Q: A lone tyrosine sits among basic and hydrophobic side chains at this site on the bacterial large ribosomal subunit protein bL17.

The target is: MRHGVKTSKLQRNASHRRALLANQACSLILNGRITTTLAKAKALRPYVEKLITLAKRGDVHSRRLATATIHNTTAVKRLFDEIAPLCAERKGGYTRIVKLGQRLTDSALVAMIEIIDLPREAAEKEEAPATTEATA

The starting 68-residue minibinder is: NPKEESAQAFKEIFLFAMPELAEMPEEEFIESLEHMRKAGFFADFPSEDAIQQYLLNEWREVRRELQQ

Here is the predicted structure of the unmutated complex.
Amino acid sequence: MRHGVKTSKLQRNASHRRALLANQACSLILNGRITTTLAKAKALRPYVEKLITLAKRGDVHSRRLATATIHNTTAVKRLFDEIAPLCAERKGGYTRIVKLGQRLTDSALVAMIEIIDLPREAAEKEEAPATTEATA
Amino acid sequence: NPKEESAQAFKEIFLFAMPELAEMPEEEFIESLEHMRKAGFFADFPSEDAIQQYLLNEWREVRRELQQ
């Protein structure tokens, strides 16, 4: 009898790619930027950008698909409620990849990928509404 | 090719979601496919009929495996 029908190498590789992309997409959505290898950032970019396009659509079918894909309700909520409105006027190109050079341990090419329109400053400071000419 | 990358990414999103999508009734899944097509998500594929049927066939395969 043949052994291991459910453990083919192709099935395992597809499961690993799915988990990797979903986890990285959640990290990017929740943190606004992540650092990874250049190869992984390039694979993640079209995946996350399509998720943003789904979120800009904003209907229940799009949210269900996104939830089923990335399995993190907090990330889906941020994607649809915060990220998509910030990207509303942008027509594609929602992310930026910045090459960071080679990693010393294994010489892998490292990159940062970030969501362009998501502000990083929100937690950085609480600036008073200081305007020198607030009303004119 | 940006169009092919965009189409492939959407296809992957659907395929990665299949285990959870396969738990809904088939009629509901078909409605979701038609909604996505109407919303333009299939436009970057060479044939919208072909990708829609492909996703339905994949859904049926996953559904069958879940019911084993």

How do they meet?

A: The binder's first helix runs past that tyrosine, target Y47, and over target L65, A68 and T69. Its second helix and the following loop cover target L54, R57 and H61. Every structure and effect on binding here is a computational judgment, and none is measured. Each design is compared with the template, the best sequence so far.

Q: Is A17T likely to gain or lose affinity for the target?

A: Likely to lose a great deal. Binder A17, in the first helix, rests against target A68 and T69, and with threonine no reliable binding arrangement emerges. The space probably cannot take a branched side chain.

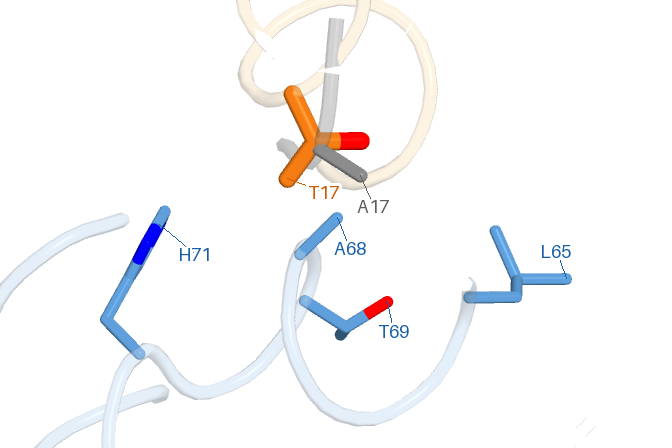
A17T, with the old side chain in gray, the new one in orange, and target L65, A68, T69 and H71 in blue. Here and below, any dashes link polar atoms that lie close in one sampled model; the text counts only contacts that most of the models share.

Q: Could M24W give the binder a tighter hold?

A: No, a much looser hold is predicted. Binder M24 lies in a loop against target R64, and the tryptophan variant cannot be placed with confidence. Flexible methionine may follow the arginine's shape better than a rigid ring system can.

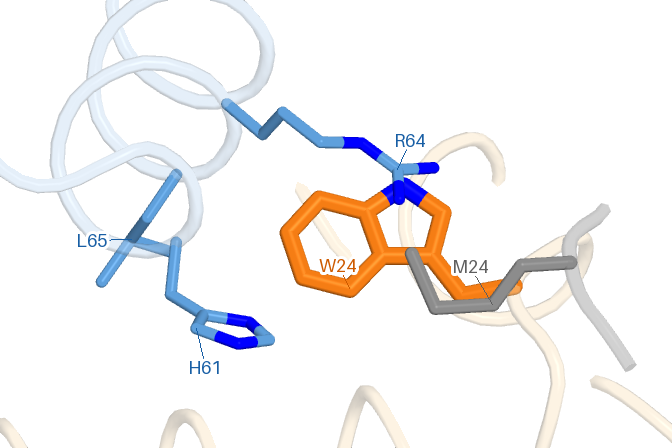
M24W with target H61, R64 and L65.

Q: Is F10Y expected to enhance or reduce affinity?

A: Expected to reduce it sharply. Binder F10, in the first helix, contacts target K50 and L65, while tyrosine leaves the complex uncertain. Its hydroxyl may be costly to bury in these greasy surroundings.

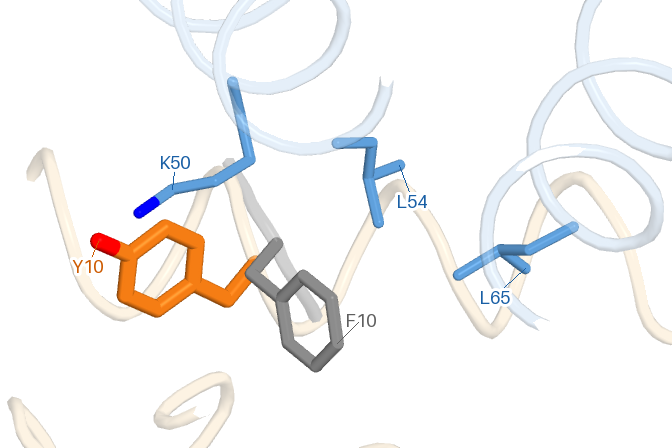
F10Y laid onto the template's pose, with target K50, L54 and L65.

Q: Does E28Y affect recognition of the target?

A: Yes, predicted recognition is badly compromised. Binder E28, in the second helix, forms a salt bridge with target R64. Tyrosine cannot supply that charge, which may be why no convincing complex forms.

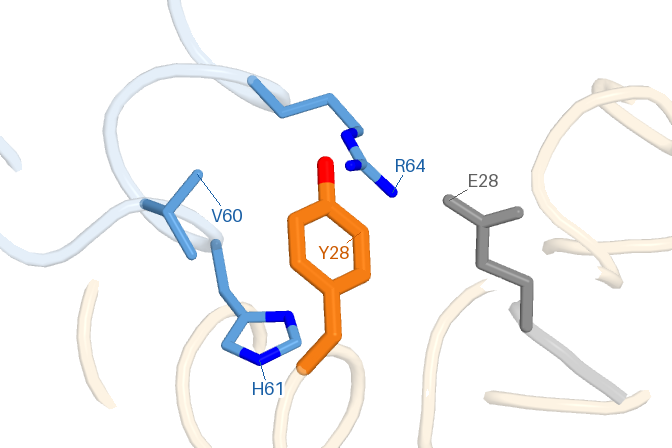
E28Y laid onto the template's pose, with target V60, H61 and R64.

Q: What would you anticipate for binding with A9M?

A: A steep predicted decline. Binder A9, in the first helix, sits against target P46, and the methionine variant finds no dependable placement. A small residue probably lets the helices approach closely.

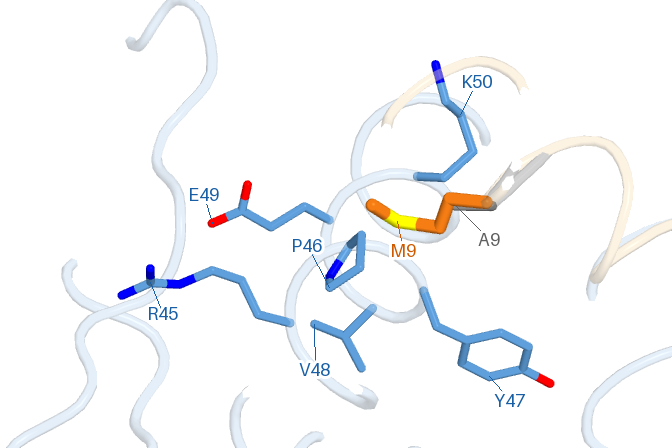
A9M laid onto the template's pose, with target P46, Y47, E49 and K50.

Q: With E5V and I13S swapped in, does the binder hold on any differently?

A: Yes, its modelled hold is far weaker. In the first helix, binder E5 only grazes target P46, but I13 nestles among target Y47, K50, L51, L65 and T69, with a backbone hydrogen bond to T69. The variant has no trustworthy pose. Small, polar serine plausibly leaves that pocket unfilled, though the mutations are not separated.

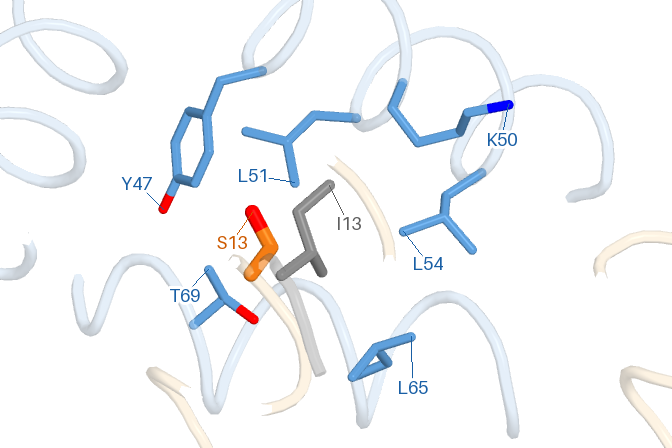
I13S laid onto the template's pose, with target Y47, K50, L51, L65 and T69.

Q: Is M36F likely to gain or lose affinity?

A: Likely to gain. Binder M36, in the second helix, touches target L54, H61 and L65. Phenylalanine keeps those partners and adds target S62, so its ring seems to fill the hollow more completely. M36F enters the template.

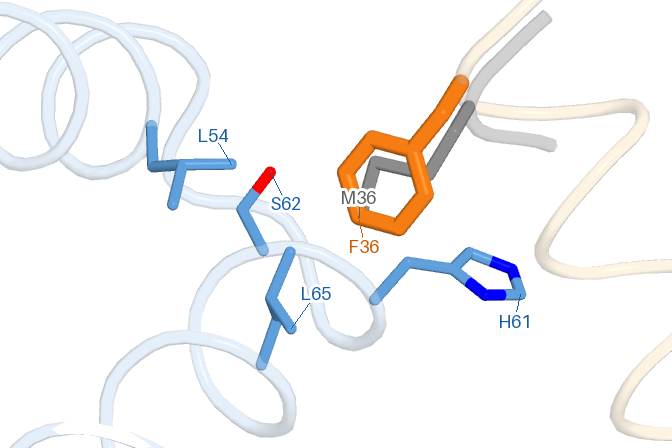
M36F with target L54, H61, S62 and L65.

Q: Could I13V with F36Y tighten the hold?

A: No, the computed hold is much looser. Binder V13 trades target Y47 for L54, while Y36 keeps target H61 and L65 but loses L54 and S62. Binder E12 also loses its salt bridges to target R17 and R18. The shorter side chain, the added hydroxyl or both could be responsible.

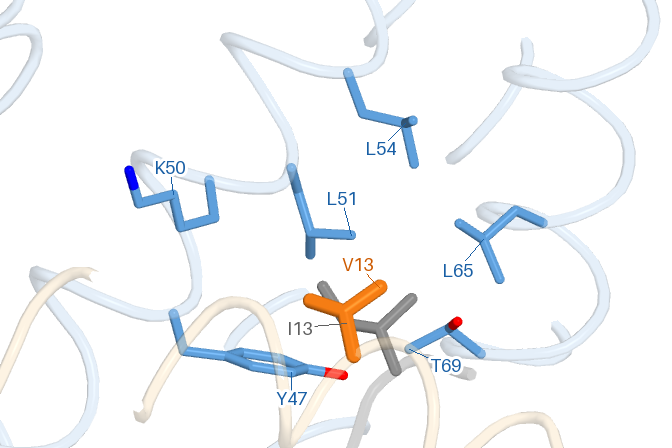
I13V with target Y47, K50, L51, L54, L65 and T69.

Q: Are F16I and E28R together expected to enhance or reduce affinity?

A: Expected to reduce it greatly. Binder F16, in the first helix, spans target R18, A19, A22, T69 and H71, whereas isoleucine reaches only Y47 and T69. Binder R28 makes no lasting contact, and the salt bridge to target R64 is gone. Lost aromatic coverage and charge repulsion may both contribute.

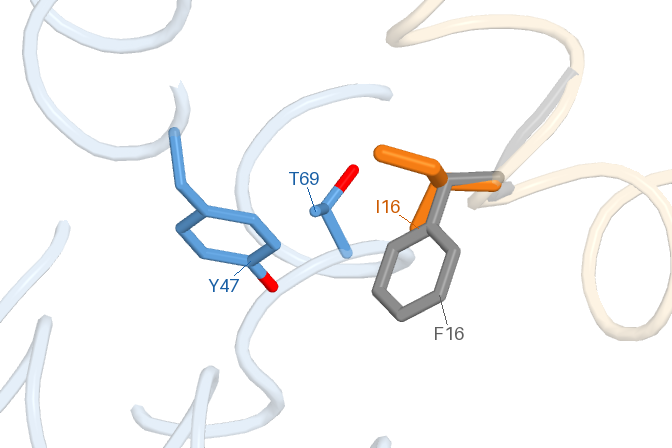
F16I with target Y47 and T69, the old binder laid onto the new pose.

Q: Does E12D affect recognition?

A: Yes, recognition is predicted to improve. At this first-helix position, either acid forms salt bridges with target R17 and R18 and leans against R18 and Y47. Elsewhere, binder A17 picks up contact with target T69. The shorter acid may seat the helix better, although its own contacts do not explain the gain. E12D joins M36F in the template.

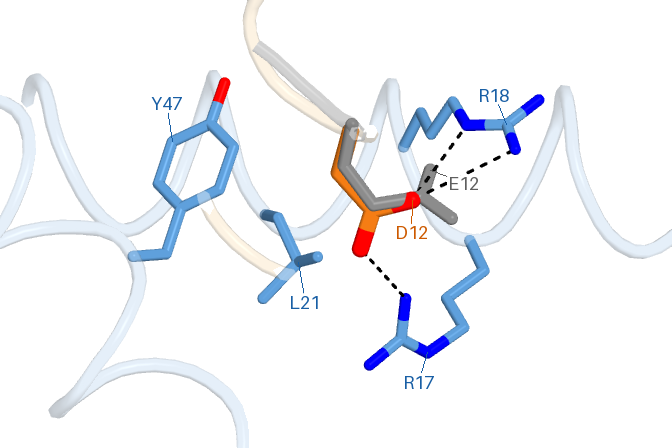
E12D with target R17, R18, L21 and Y47.

Q: What would you anticipate from F14V with E23K?

A: A predicted improvement. Both are in the first helix. Binder V14 touches target L65 as phenylalanine does, and position 23 has no persistent partner before or after. Binder S32 gains a hydrogen bond to target H61, suggesting a subtle adjustment in fit. Neither mutation can be credited alone, and both enter the template.

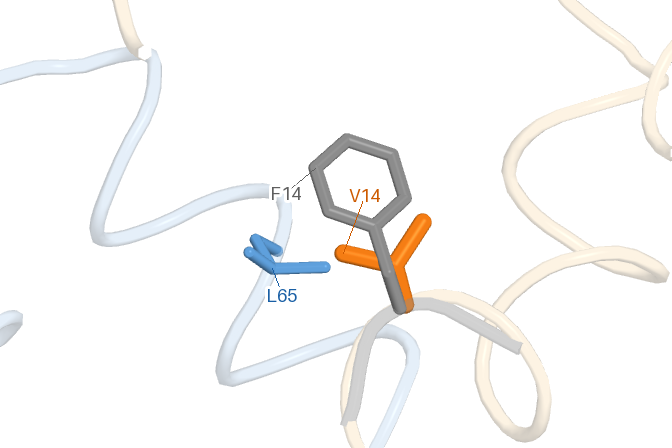
F14V with target L65.

Q: If we swap in S6A and V14M, does the hold change?

A: Yes, it is predicted to weaken severely. In the first helix, binder S6 hydrogen-bonds to target K50, while alanine merely brushes target T53. Binder M14 still meets target L65, but the pose shifts: binder A9 moves from target P46 to K50 and T53, and binder F10 leaves K50. The lost hydrogen bond or the longer side chain might drive that slide.

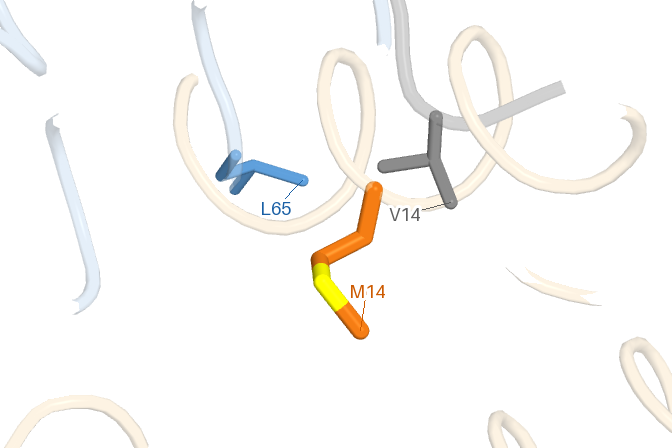
V14M with target L65.

Q: Is a design with F16S and M24D likely to gain or lose affinity?

A: Likely to lose heavily. In the template, binder F16 covers target R18, A19, A22 and T69, and binder M24 lies along target R64. The variant has no well-defined bound position. Both mutations remove nonpolar surface, and an acid near R64 apparently cannot make up for that.

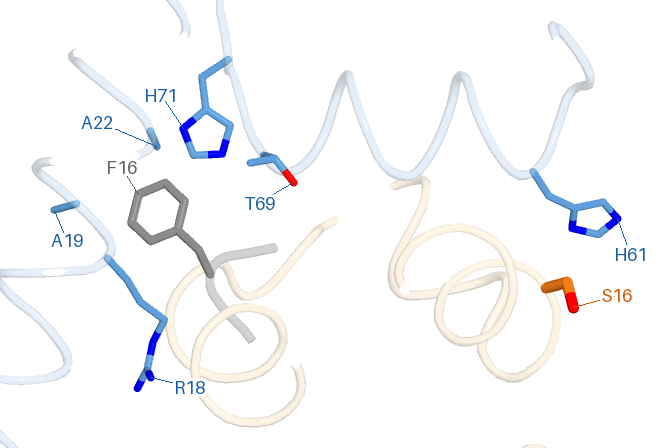
F16S laid onto the template's pose, with target R18, A19, A22 and T69.

Q: Could A17V with H35N give a tighter hold?

A: No, a far looser one is expected. Binder A17 fits against target A68 and T69, while H35, in the second helix, hydrogen-bonds to target D59 and touches H61. No credible complex emerges after the changes. Crowding by valine would agree with A17T, but losing the histidine may matter too.

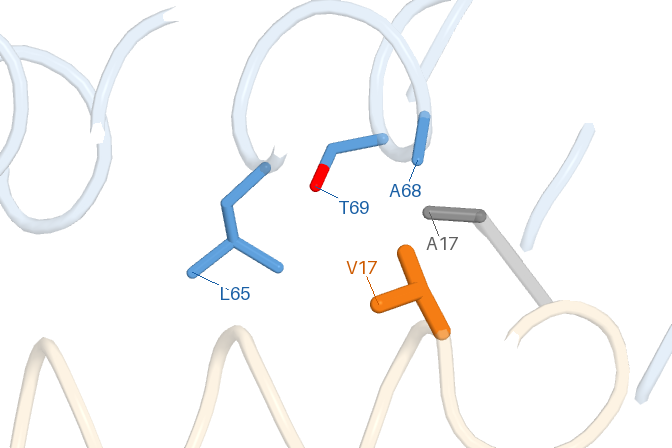
A17V with target L65, A68 and T69.

Q: Is Q8E expected to enhance or reduce affinity?

A: Expected to do neither. Binder Q8, in the first helix, only skims target R17, and glutamate makes no stable contact. An opposite charge nearby seems to add little unless it actually pairs. The template keeps Q8.

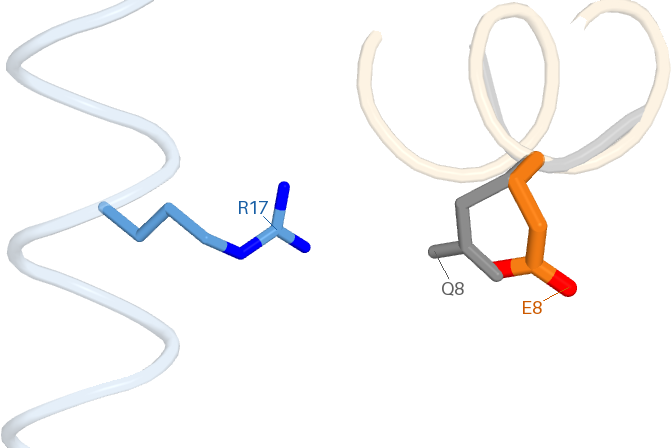
Q8E with target R17.

Q: Do A9F and D12W affect recognition?

A: Yes, modelled recognition suffers greatly. Binder F9 still contacts target P46, but W12 scarcely reaches target R17, and the salt bridges to R17 and R18 disappear. Binder F10 also loses target K50, and binder I13 loses target L51. Missing charge and added bulk could each unsettle the helix.

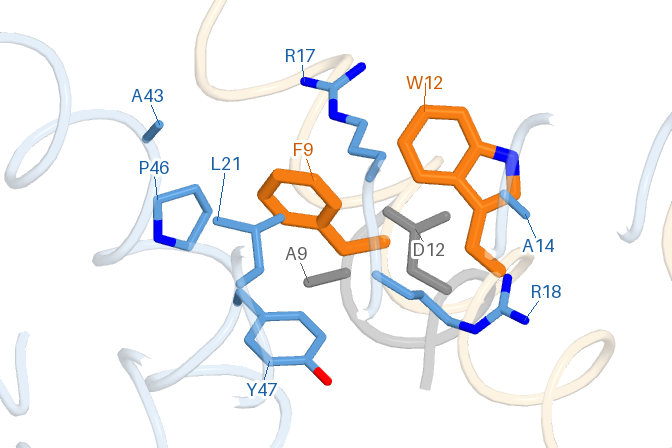
D12W and A9F with target R17, R18, P46 and Y47.

Q: What would you anticipate from Q8M with F16W?

A: A large predicted decline. Binder M8 has no consistent partner. W16 keeps target R18, A22 and T69 and exchanges target A19 for L21, while binder D12 loses its bridge to target R17, and the binder's L15 and L21 leave target R18 and A68, respectively. The larger ring may displace its neighbors, though its effect is not isolated.

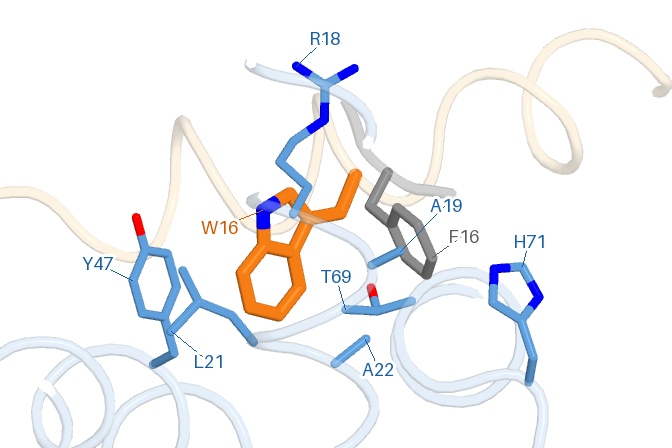
F16W with target R18, A19, L21, A22 and T69.

Q: With I13V alone, does the binder hold on any differently?

A: Yes, its predicted hold is far poorer. Valine gains target L54 but gives up Y47 and T69, including the backbone hydrogen bond. Binder D12 also loses its salt bridges to target R17 and R18. Isoleucine's extra carbon appears to help position the helix, so the earlier decline with I13V and F36Y need not come from the tyrosine.

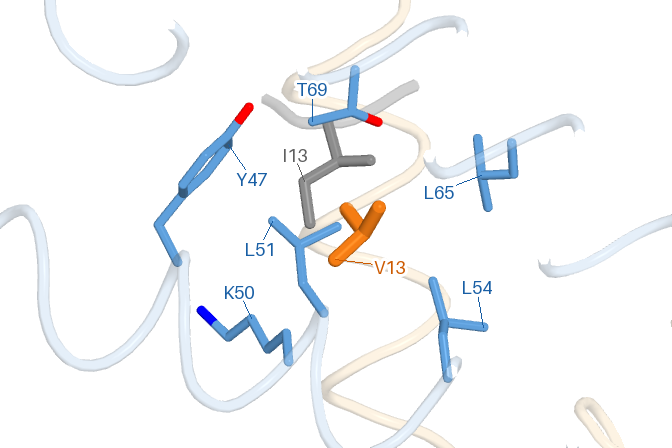
I13V with target Y47, K50, L51, L54, L65 and T69.

Q: Which design ranks best overall?

A: The one carrying E12D, F14V, E23K and M36F. It is predicted to bind far better than the start, with a confidently modelled interface.

Its sequence is: NPKEESAQAFKDIVLFAMPELAKMPEEEFIESLEHFRKAGFFADFPSEDAIQQYLLNEWREVRRELQQ

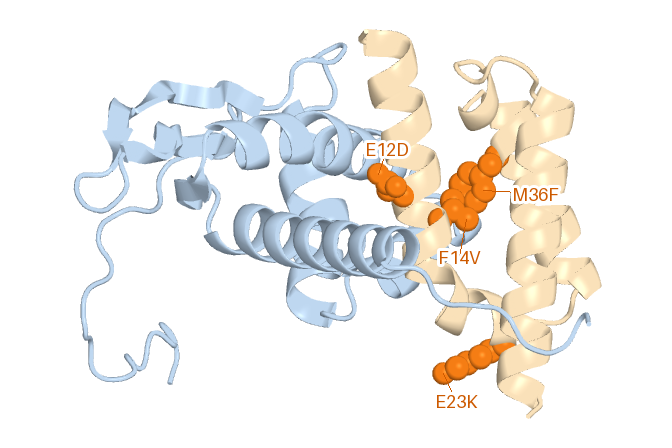
The final complex, with the target in pale blue, the binder in pale orange, and side chains that differ from the start as orange spheres.

Q: What does this target want from a binder?

A: The predictions favor a closely fitted hydrophobic center: binder I13 between target Y47, L51 and T69, binder F10 against target K50 and L65, and binder F36 among target L54, H61, S62 and L65. Flanking it, binder F16 covers target R18, A19 and A22, M24 meets target R64, and F41, never varied, covers target T53, L54 and R57.

At the edges they favor acids paired with arginines, binder D12 with target R17 and R18 and binder E28 with target R64. The best design also has hydrogen bonds from binder S6, S32 and H35 to target K50, H61 and D59, respectively.

They favor keeping alanine at binder positions 9 and 17, and disfavor a shorter side chain at 13, tyrosine at 10, tryptophan at 24 and loss of the acid at 28. Replacing F16 or removing the acid at 12 also looks unfavorable, though that evidence comes only from paired mutations.